# Side-chain swaps in a minibinder against a Comamonadaceae peptidase C39 domain-containing protein

The target was a peptidase C39 domain-containing protein from Comamonadaceae.

Target sequence: MIMELELPSLRNEIKSENAEGLPVKVRQQLKYDCGVACLAMASGKPYADARAVFVSAGLSVKRMKRPYASNFKELQKALNDAGVPSRRKHFRGWDSVGQAAILKVFVRNGDWHWVYAGRDRVFGLFVHDPATDLPTFEHFPEDVMCLDIAFYEPSGCFIHIEKDECNGCLG

Starting minibinder: QKLTDREIAEEVMRRFNGGRSVEDLEADYEEAKAELAEVEASSGSGSDDRRRRRRIRHLRIWIRAKKRLLKFLKRVQAQ

Co-folded model of the target and the binder:
Amino acid sequence: MIMELELPSLRNEIKSENAEGLPVKVRQQLKYDCGVACLAMASGKPYADARAVFVSAGLSVKRMKRPYASNFKELQKALNDAGVPSRRKHFRGWDSVGQAAILKVFVRNGDWHWVYAGRDRVFGLFVHDPATDLPTFEHFPEDVMCLDIAFYEPSGCFIHIEKDECNGCLG
Amino acid sequence: QKLTDREIAEEVMRRFNGGRSVEDLEADYEEAKAELAEVEASSGSGSDDRRRRRRIRHLRIWIRAKKRLLKFLKRVQAQ
């Protein structure tokens, strides 16, 4: 018997570091690199490694006015290059969002922004917005709800993340 | 399944706040207030004014939300 009181904590940290649960939020570090942050959260990579994937894809300089910005095709290619299979799905309300997703949301007057979203057994539906430290999750005391999920207005499609152990096995 | 307020605060700081401290969040809060003051003092016309008003709206929402989060975290720390 090992120190059993500590093993559950370590196991929970391992799960939350990766695809089964609630990843640690990665903040964007530049004005347009929200996609880099979402790649980091989806892949479990540190920000720097996710940014290197974008550099290798030519996104650091390809968009003269918006370095590291990405559209659906570019972000899905970056996910694939990082070993994270994904597919585009229709947004049919928040119930259509699975265990791991990257959503393109409007930020006032049609500006687009990438956020990571998913589902956790404890917090329920959550949104990790790389632009802010503010939490968004479904199961919370009223005092803690700092940014309502209704603040985010997803586009008609989103990127569904297929976890390698489960999604890789699906026919 | 249910977490206490302390457990919620710990998970929020670790998972939603990127492992940053309450002091970092306070600094972000003060920085956001300073930015709002700067943007409110600036002026422009046309598309610059629309962008300015949008930024003000976002900053006000973020400042209010940060204040509520800080209040919760400080209350939990005082227990």
């Amino acid at each position: 018997m090992i120190m059993e009181l500590e093993l559950p904590s370590l196991r929970n940290e391992i799960k939350s570091e990766n695809a089964e649960g609630l990843p640690v939020k990665v903040r964007q570090q530049l004005k347009y690199d929200c996609g880099v942050a979402c790649l980091a959260m989806a892949s479990g990579k540190p920000y720097a490694d996710a940014r290197a994937v974008f550099v290798s894809a030519g996104l650091s300089v390809k968009r003269m006015k918006r370095p590291y910005a990405s559209n659906f095709k570019e972000l899905q290619k970056a996910l694939n290059d990082a070993g994270v299979p994904s597919r585009r799905k229709h947004f049919r309300g928040w119930d259509s969002v699975g265990q791991a997703a990257i959503l393109k949301v409007f930020v006032r007057n049609g500006d687009w922004h990438w956020v990571y979203a998913g589902r956790d057994r404890v917090f329920g539906l959550f949104v990790h917005d790389p632009a802010t430290d503010l939490p968004t999750f479904e199961h919370f005391p009223e005092d803690v709800m700092c940014l309502d999920i209704a603040f985010y207005e997803p586009s008609g499609c989103f990127i569904h993340i297929e976890k390698d152990e489960c999604n890789g096995c699906l026919g | 399944q249910k977490l206490t307020d302390r457990e919620i605060a710990e998970e929020v700081m670790r998972r939603f706040n990127g492992g940053r401290s309450v002091e970092d969040l306070e600094a972000d809060y003060e920085e956001a207030k300073a930015e709002l003051a700067e943007v409110e003092a600036s002026s422009g016309s046309g598309s610059d004014d629309r962008r300015r008003r949008r930024r003000i709206r976002h900053l006000r929402i973020w400042i209010r939300a940060k204040k509520r989060l800080l209040k919760f975290l400080k209350r939990v720390q005082a227990q």

Every structure and binding outcome here was computed, and nothing was measured.

## Round 1: L3F/R15Q/F16L

The binder's Leu3 touched the target's Val122, while Arg15, in helix 1, lay against target Leu22 and hydrogen-bonded to its backbone. Neighboring Phe16 nestled among target Leu22, Phe123, Phe126, His128, Pro135 and Phe137.

Predicted affinity fell relative to the starting design, which remained the parent. The variant could not be placed reliably on the target. Leucine may have underfilled the hydrophobic site around Phe16, but the three swaps could not be separated.

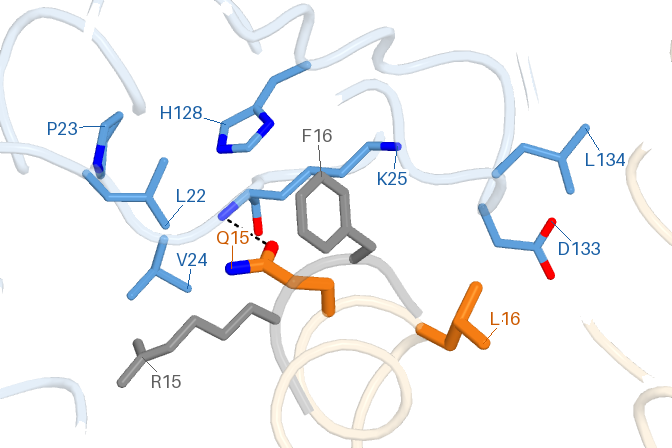
R15Q and F16L near target Leu22, Lys25 and His128, with old side chains gray, new ones orange and target residues blue. In every panel, a dashed line is a polar contact in that particular model; the text counts only contacts that most of the models share.

## Round 2: R50N/A65I/R68K

All three sites were in binder helix 3. Arg50 had no consistent partner, Ala65 rested against target Leu134, and Arg68 grazed target Met145.

This was a much poorer predicted binder, with no dependable binding mode. One possibility was that bulky, branched isoleucine crowded a spot where alanine's methyl group already reached the target.

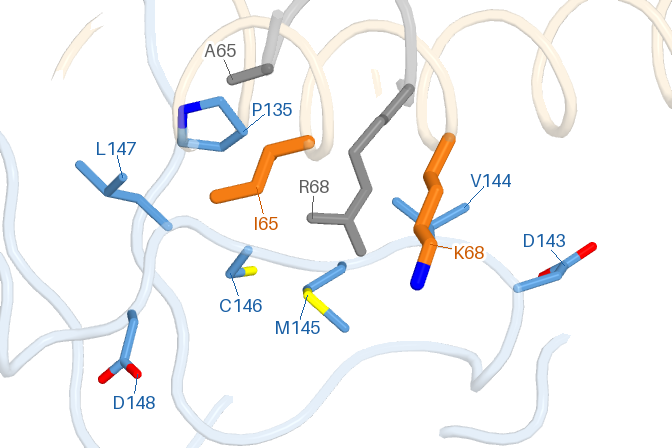
A65I and R68K beside target Pro135 and the stretch from Asp143 to Asp148.

## Round 3: F16Q

This swap put a polar amide in place of the binder ring that contacted target Leu22, Phe123, Phe126, His128, Pro135 and Phe137.

The modelled interaction got far weaker, and its geometry became uncertain. With nothing else changed, the loss belonged to position 16. Glutamine probably could neither cover that nonpolar surface nor repay the cost of burying its amide there.

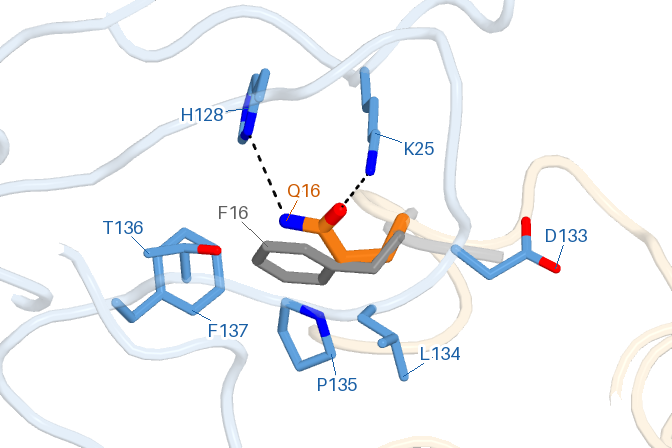
F16Q among target Lys25, His128, Pro135 and Phe137.

## Round 4: R14E/D28L/R75K

The binder's Arg14 and Arg75 only brushed target Val24 and Asp143, respectively. Asp28, in helix 2, sat near target Asp133, bringing negative charges together.

Predicted affinity was lower, and no trustworthy complex emerged. Removing Asp28 should have eased repulsion, but leucine offered a carboxylate no polar partner, and either arginine swap could also have been costly.

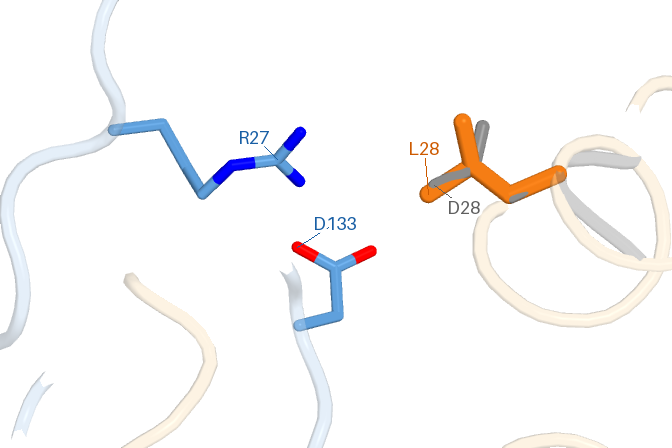
D28L near target Arg27 and Asp133, with the variant overlaid on the parent's pose.

## Round 5: R15L/R20Y/R68K

Binder Arg15 contacted target Leu22, and Arg68 skimmed target Met145. Arg20, in the loop after helix 1, formed a salt bridge with target Asp133, although it also approached the target's positive Arg27.

These swaps were expected to reduce affinity, and the binder's placement was unresolved. Tyrosine could not preserve the salt bridge, making R20Y a plausible but unproven cause.

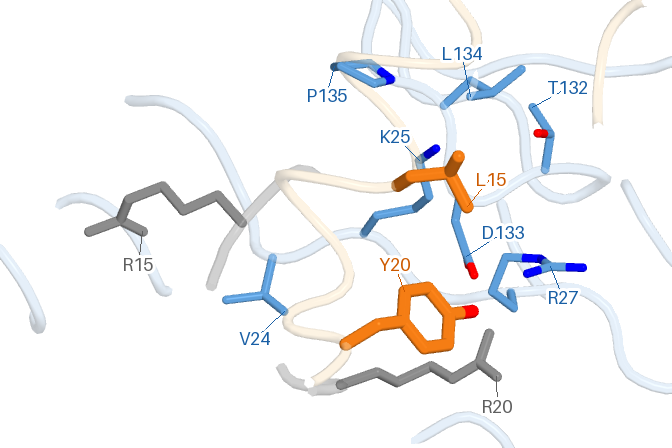
R15L and R20Y near target Val24, Arg27 and Asp133, with the variant overlaid on the parent's pose.

## Round 6: L25V/D28S/W62I

In binder helix 2, Leu25 leaned on target Asp133, and Asp28 held its negative charge nearby. Trp62, in helix 3, touched target Ala131 and Leu134.

Predicted affinity rose, and this variant became the parent. Ser28 hydrogen-bonded to Asp133, which Val25 now only grazed. Ile62 kept the Leu134 contact and traded Ala131 for target Leu147.

Serine turned a likely repulsion into a polar partnership, something the leucine of round 4 could not do. Isoleucine also seemed well suited to the target's leucines, so the credit could not be assigned to one swap.

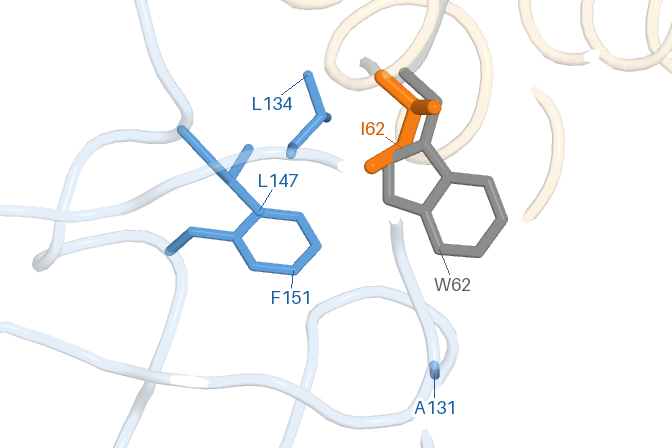
W62I beside target Ala131, Leu134, Leu147 and Phe151.

## Round 7: F16D/I61W/F72V

Binder Phe16 filled the site lined by target Phe123, Phe126 and Phe137, and Ile61 met target Phe151. Phe72 had touched target Val144 in the starting design.

Predicted affinity fell sharply, with no reliable docking. Burying a carboxylate where even neutral glutamine had fared badly was the likeliest problem, though the other swaps may have added to it.

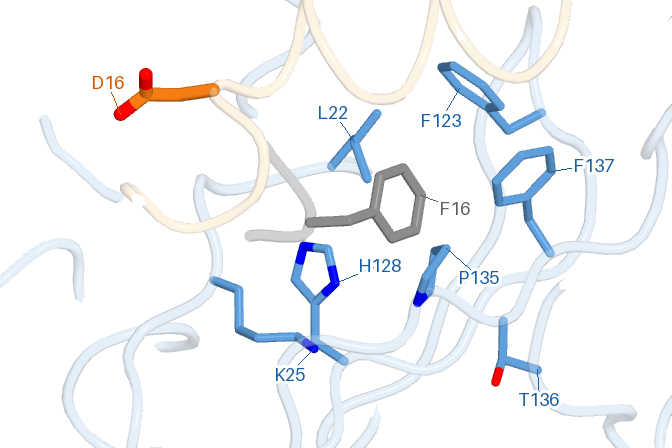
F16D near target Leu22, Phe123, His128 and Phe137, with the variant overlaid on the parent's pose.

## Round 8: E11N/F16V/N17P

Along binder helix 1, Glu11 lay against target Phe123, Phe16 occupied its hydrophobic site, and Asn17 touched target Asp133.

The result was a far poorer predicted binder whose position could not be pinned down. Valine, although nonpolar, was probably too short to replace the ring. Proline, which lacks a backbone NH, may also have distorted the end of the helix.

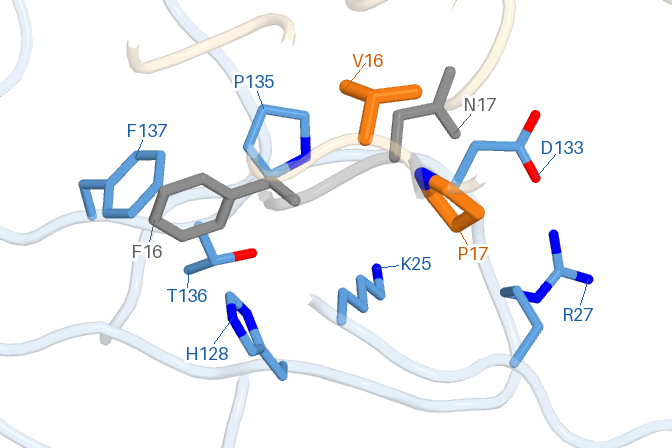
F16V and N17P near target His128, Asp133, Pro135 and Phe137.

## Round 9: I8L/R15V/H58Y

The binder's Ile8 rested on target Pro141, and Arg15 both touched target Leu22 and hydrogen-bonded to its backbone. In this parent, His58 contacted target Asn109 and Phe151.

The modelled interaction got stronger, so all three swaps were carried forward. Leu8 and Tyr58 kept their predecessors' partners. Val15 gave up the hydrogen bond to Leu22 but retained the nonpolar contact and a backbone-to-backbone hydrogen bond with target Lys25.

Arginine was therefore dispensable at 15, suggesting that the companion swaps mattered in rounds 1 and 5. Tyrosine's larger ring may have suited Phe151, but the contacts alone did not explain the gain.

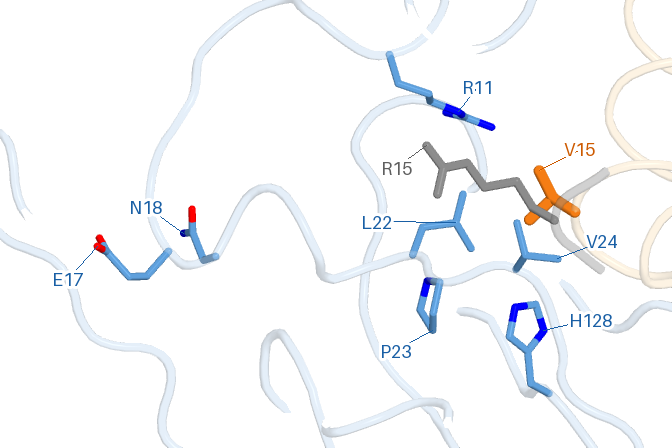
R15V beside target Leu22, Pro23 and Val24.

## Round 10: L8M/F16L/R57K

Binder Leu8 touched target Pro141, Phe16 still sat in the aromatic-rich site, and Arg57 had no lasting contact.

Predicted affinity was lower than the parent's. The binder shifted, and Leu16 contacted target Asp133, Leu134 and Pro135, having left Leu22 and the aromatic residues. Binder Val12 lost target Pro135 and Phe137, and Asn17 lost Asp133.

There were new contacts too: Met8 reached target Phe123, Lys57 met target Asn109, and binder Arg14 hydrogen-bonded to the Leu22 backbone. They apparently could not compensate, which suggested that the Phe16 ring helped seat the whole helix.

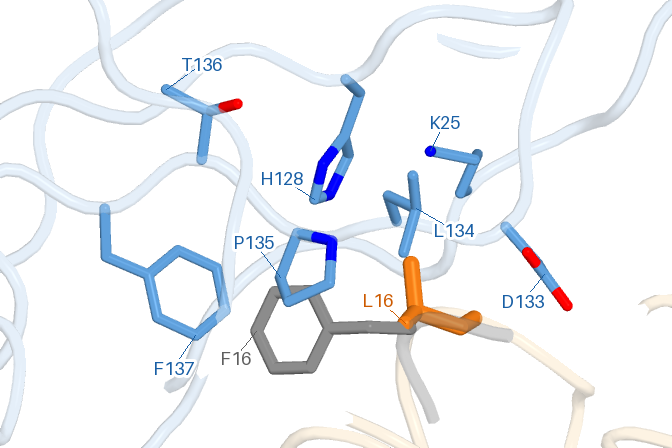
F16L near target His128, Asp133, Leu134 and Pro135.

## Round 11: R20E/K66Y/F72Y

Binder Arg20 and Lys66 both formed salt bridges to target Asp133 in this parent, and Lys66 also lay along target Leu134. Phe72 had no persistent partner.

These swaps were expected to reduce affinity greatly, and the predicted arrangement was unreliable. They removed both positive partners of Asp133 and put a negative charge in place of one. That probably outweighed any attraction between Glu20 and target Arg27.

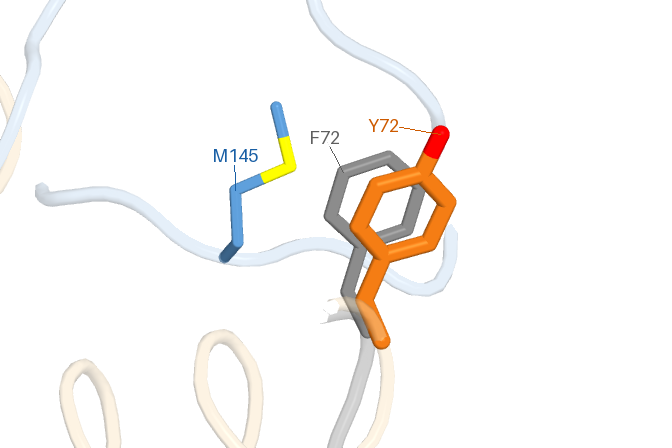
F72Y near target Met145, with the variant overlaid on the parent's pose.

## Round 12: L3I/G18R/R54M

The binder's Leu3 contacted target Val122 and Phe123. Gly18, just past helix 1, brushed target Val24 and Lys25, and Arg54 touched target Asn109.

Predicted affinity was far lower. Ile3 no longer held onto the target, while Arg18 met Val24, Met54 reached target Arg108 as well as Asn109, and binder Asn17 hydrogen-bonded to the target's Asp133 backbone.

Meanwhile, binder Phe16 lost target Phe126 and its backbone hydrogen bond to Lys25. Glycine allows turns that other residues find strained, so replacing it may have disturbed the nearby anchor.

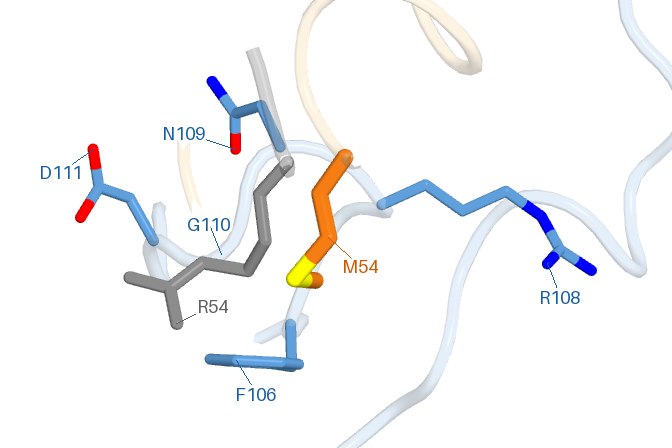
R54M beside target Phe106, Arg108 and Asn109.

## Round 13: N17L

Binder Asn17, at the end of helix 1, lay against target Asp133.

Leucine made a better predicted binder and was kept in the new parent. It touched the same aspartate, while the binder repositioned and its Arg75 lost a salt bridge to target Asp143.

The gain belonged to this swap, but the contacts did not explain it. Leucine's greater preference for helices may have steadied the segment carrying Phe16.

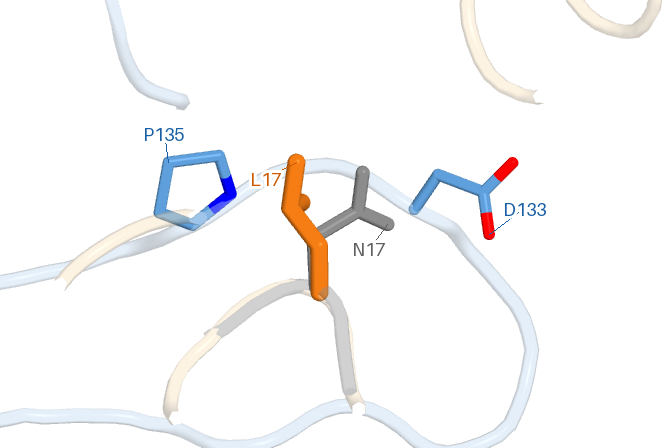
N17L beside target Asp133 and Pro135.

## Round 14: L3F/L17F/A65Q

Binder Leu3 now only skimmed target Val122 and Phe123. Leu17 touched target Asp133, and Ala65 faced target Leu134.

The modelled interaction got much weaker. Phe3 grazed target Arg11, Phe17 added target Pro135, and Gln65 added target Leu147, but the binder moved and its Phe16 lost target Phe126. The larger side chains may have pushed the partners out of register. As in round 2, enlarging Ala65 accompanied a large predicted loss, though it was never tested alone.

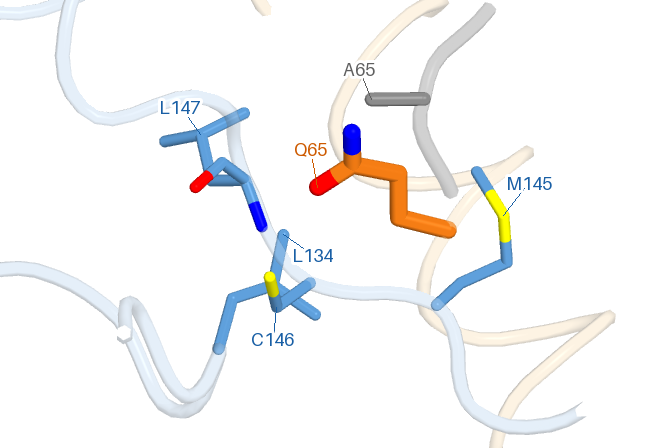
A65Q beside target Leu134, Met145 and Leu147.

## Round 15: G44A

Gly44 lay in the binder loop between helices 2 and 3, without a regular target partner.

Predicted affinity was essentially unchanged, and the parent was retained. Ala44 also stayed clear of the target, although binder Asp5 came near the similarly charged target Asp143. An extra methyl group so far from the interface probably had little to influence.

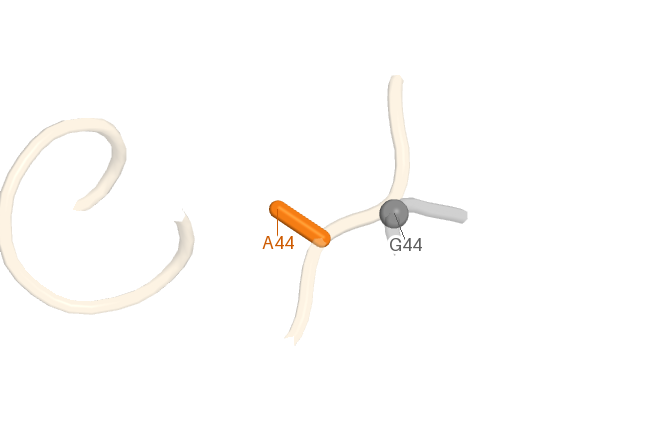
G44A, with no target residue close enough to be drawn.

## Round 16: R54A/I61H/I62V

In binder helix 3, Arg54 lightly touched target Arg108 and Asn109. Ile61 met target Phe151, and Ile62 bridged target Leu134 and Leu147.

Predicted affinity fell. The binder shifted, Ala54 remained marginal, and the shorter Val62 lost Leu147. His61 touched both Leu147 and Phe151, and binder Arg75 regained its salt bridge to target Asp143. A smaller residue at 62 and a more polar one at 61 probably matched this hydrophobic patch less well.

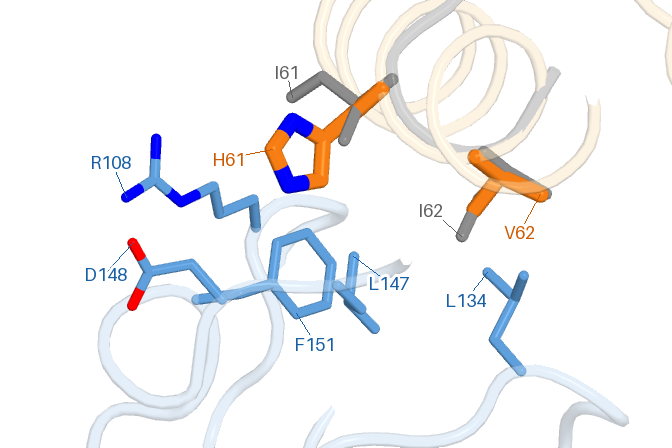
I61H and I62V near target Leu134, Leu147 and Phe151.

## The final design

The round 13 parent was the best overall, carrying I8L/R15V/N17L/L25V/D28S/H58Y/W62I. It was a far better predicted binder than the starting design, with a confidently modelled interface.

Final sequence: QKLTDRELAEEVMRVFLGGRSVEDVEASYEEAKAELAEVEASSGSGSDDRRRRRRIRYLRIIIRAKKRLLKFLKRVQAQ

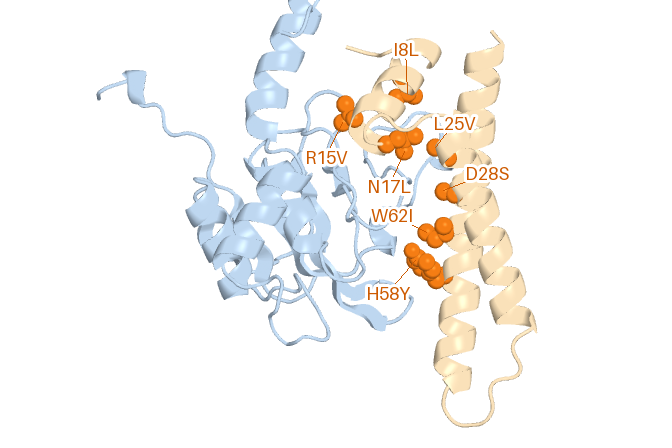
The whole final complex, with the target pale blue, the binder pale orange and side chains that differ from the start as orange spheres.

## What this target wants from a binder

Above all, the predictions favored phenylalanine at binder position 16, set among target Leu22, Phe123, Phe126, His128, Pro135 and Phe137. Every variant replacing it had lower predicted affinity. Nonpolar Leu8, Val12 and Val15 extended this face of the binder, and leucine was preferred to asparagine at 17.

Around target Asp133, they favored positive or hydrogen-bonding partners, namely binder Arg20 and Ser28, with Lys66 close by. Against target Leu134, Leu147 and Phe151, they favored Tyr58, isoleucines at 61 and 62, and a small Ala65. Most of these preferences came from combined swaps and were less certain than those at 16 and 17.

The predictions argued against smaller or polar residues at 16, negative charge near target Asp133, bulk at 65, and changes at 17 or 18 that might distort the end of helix 1. Extra contacts elsewhere did not make up for unseating Phe16.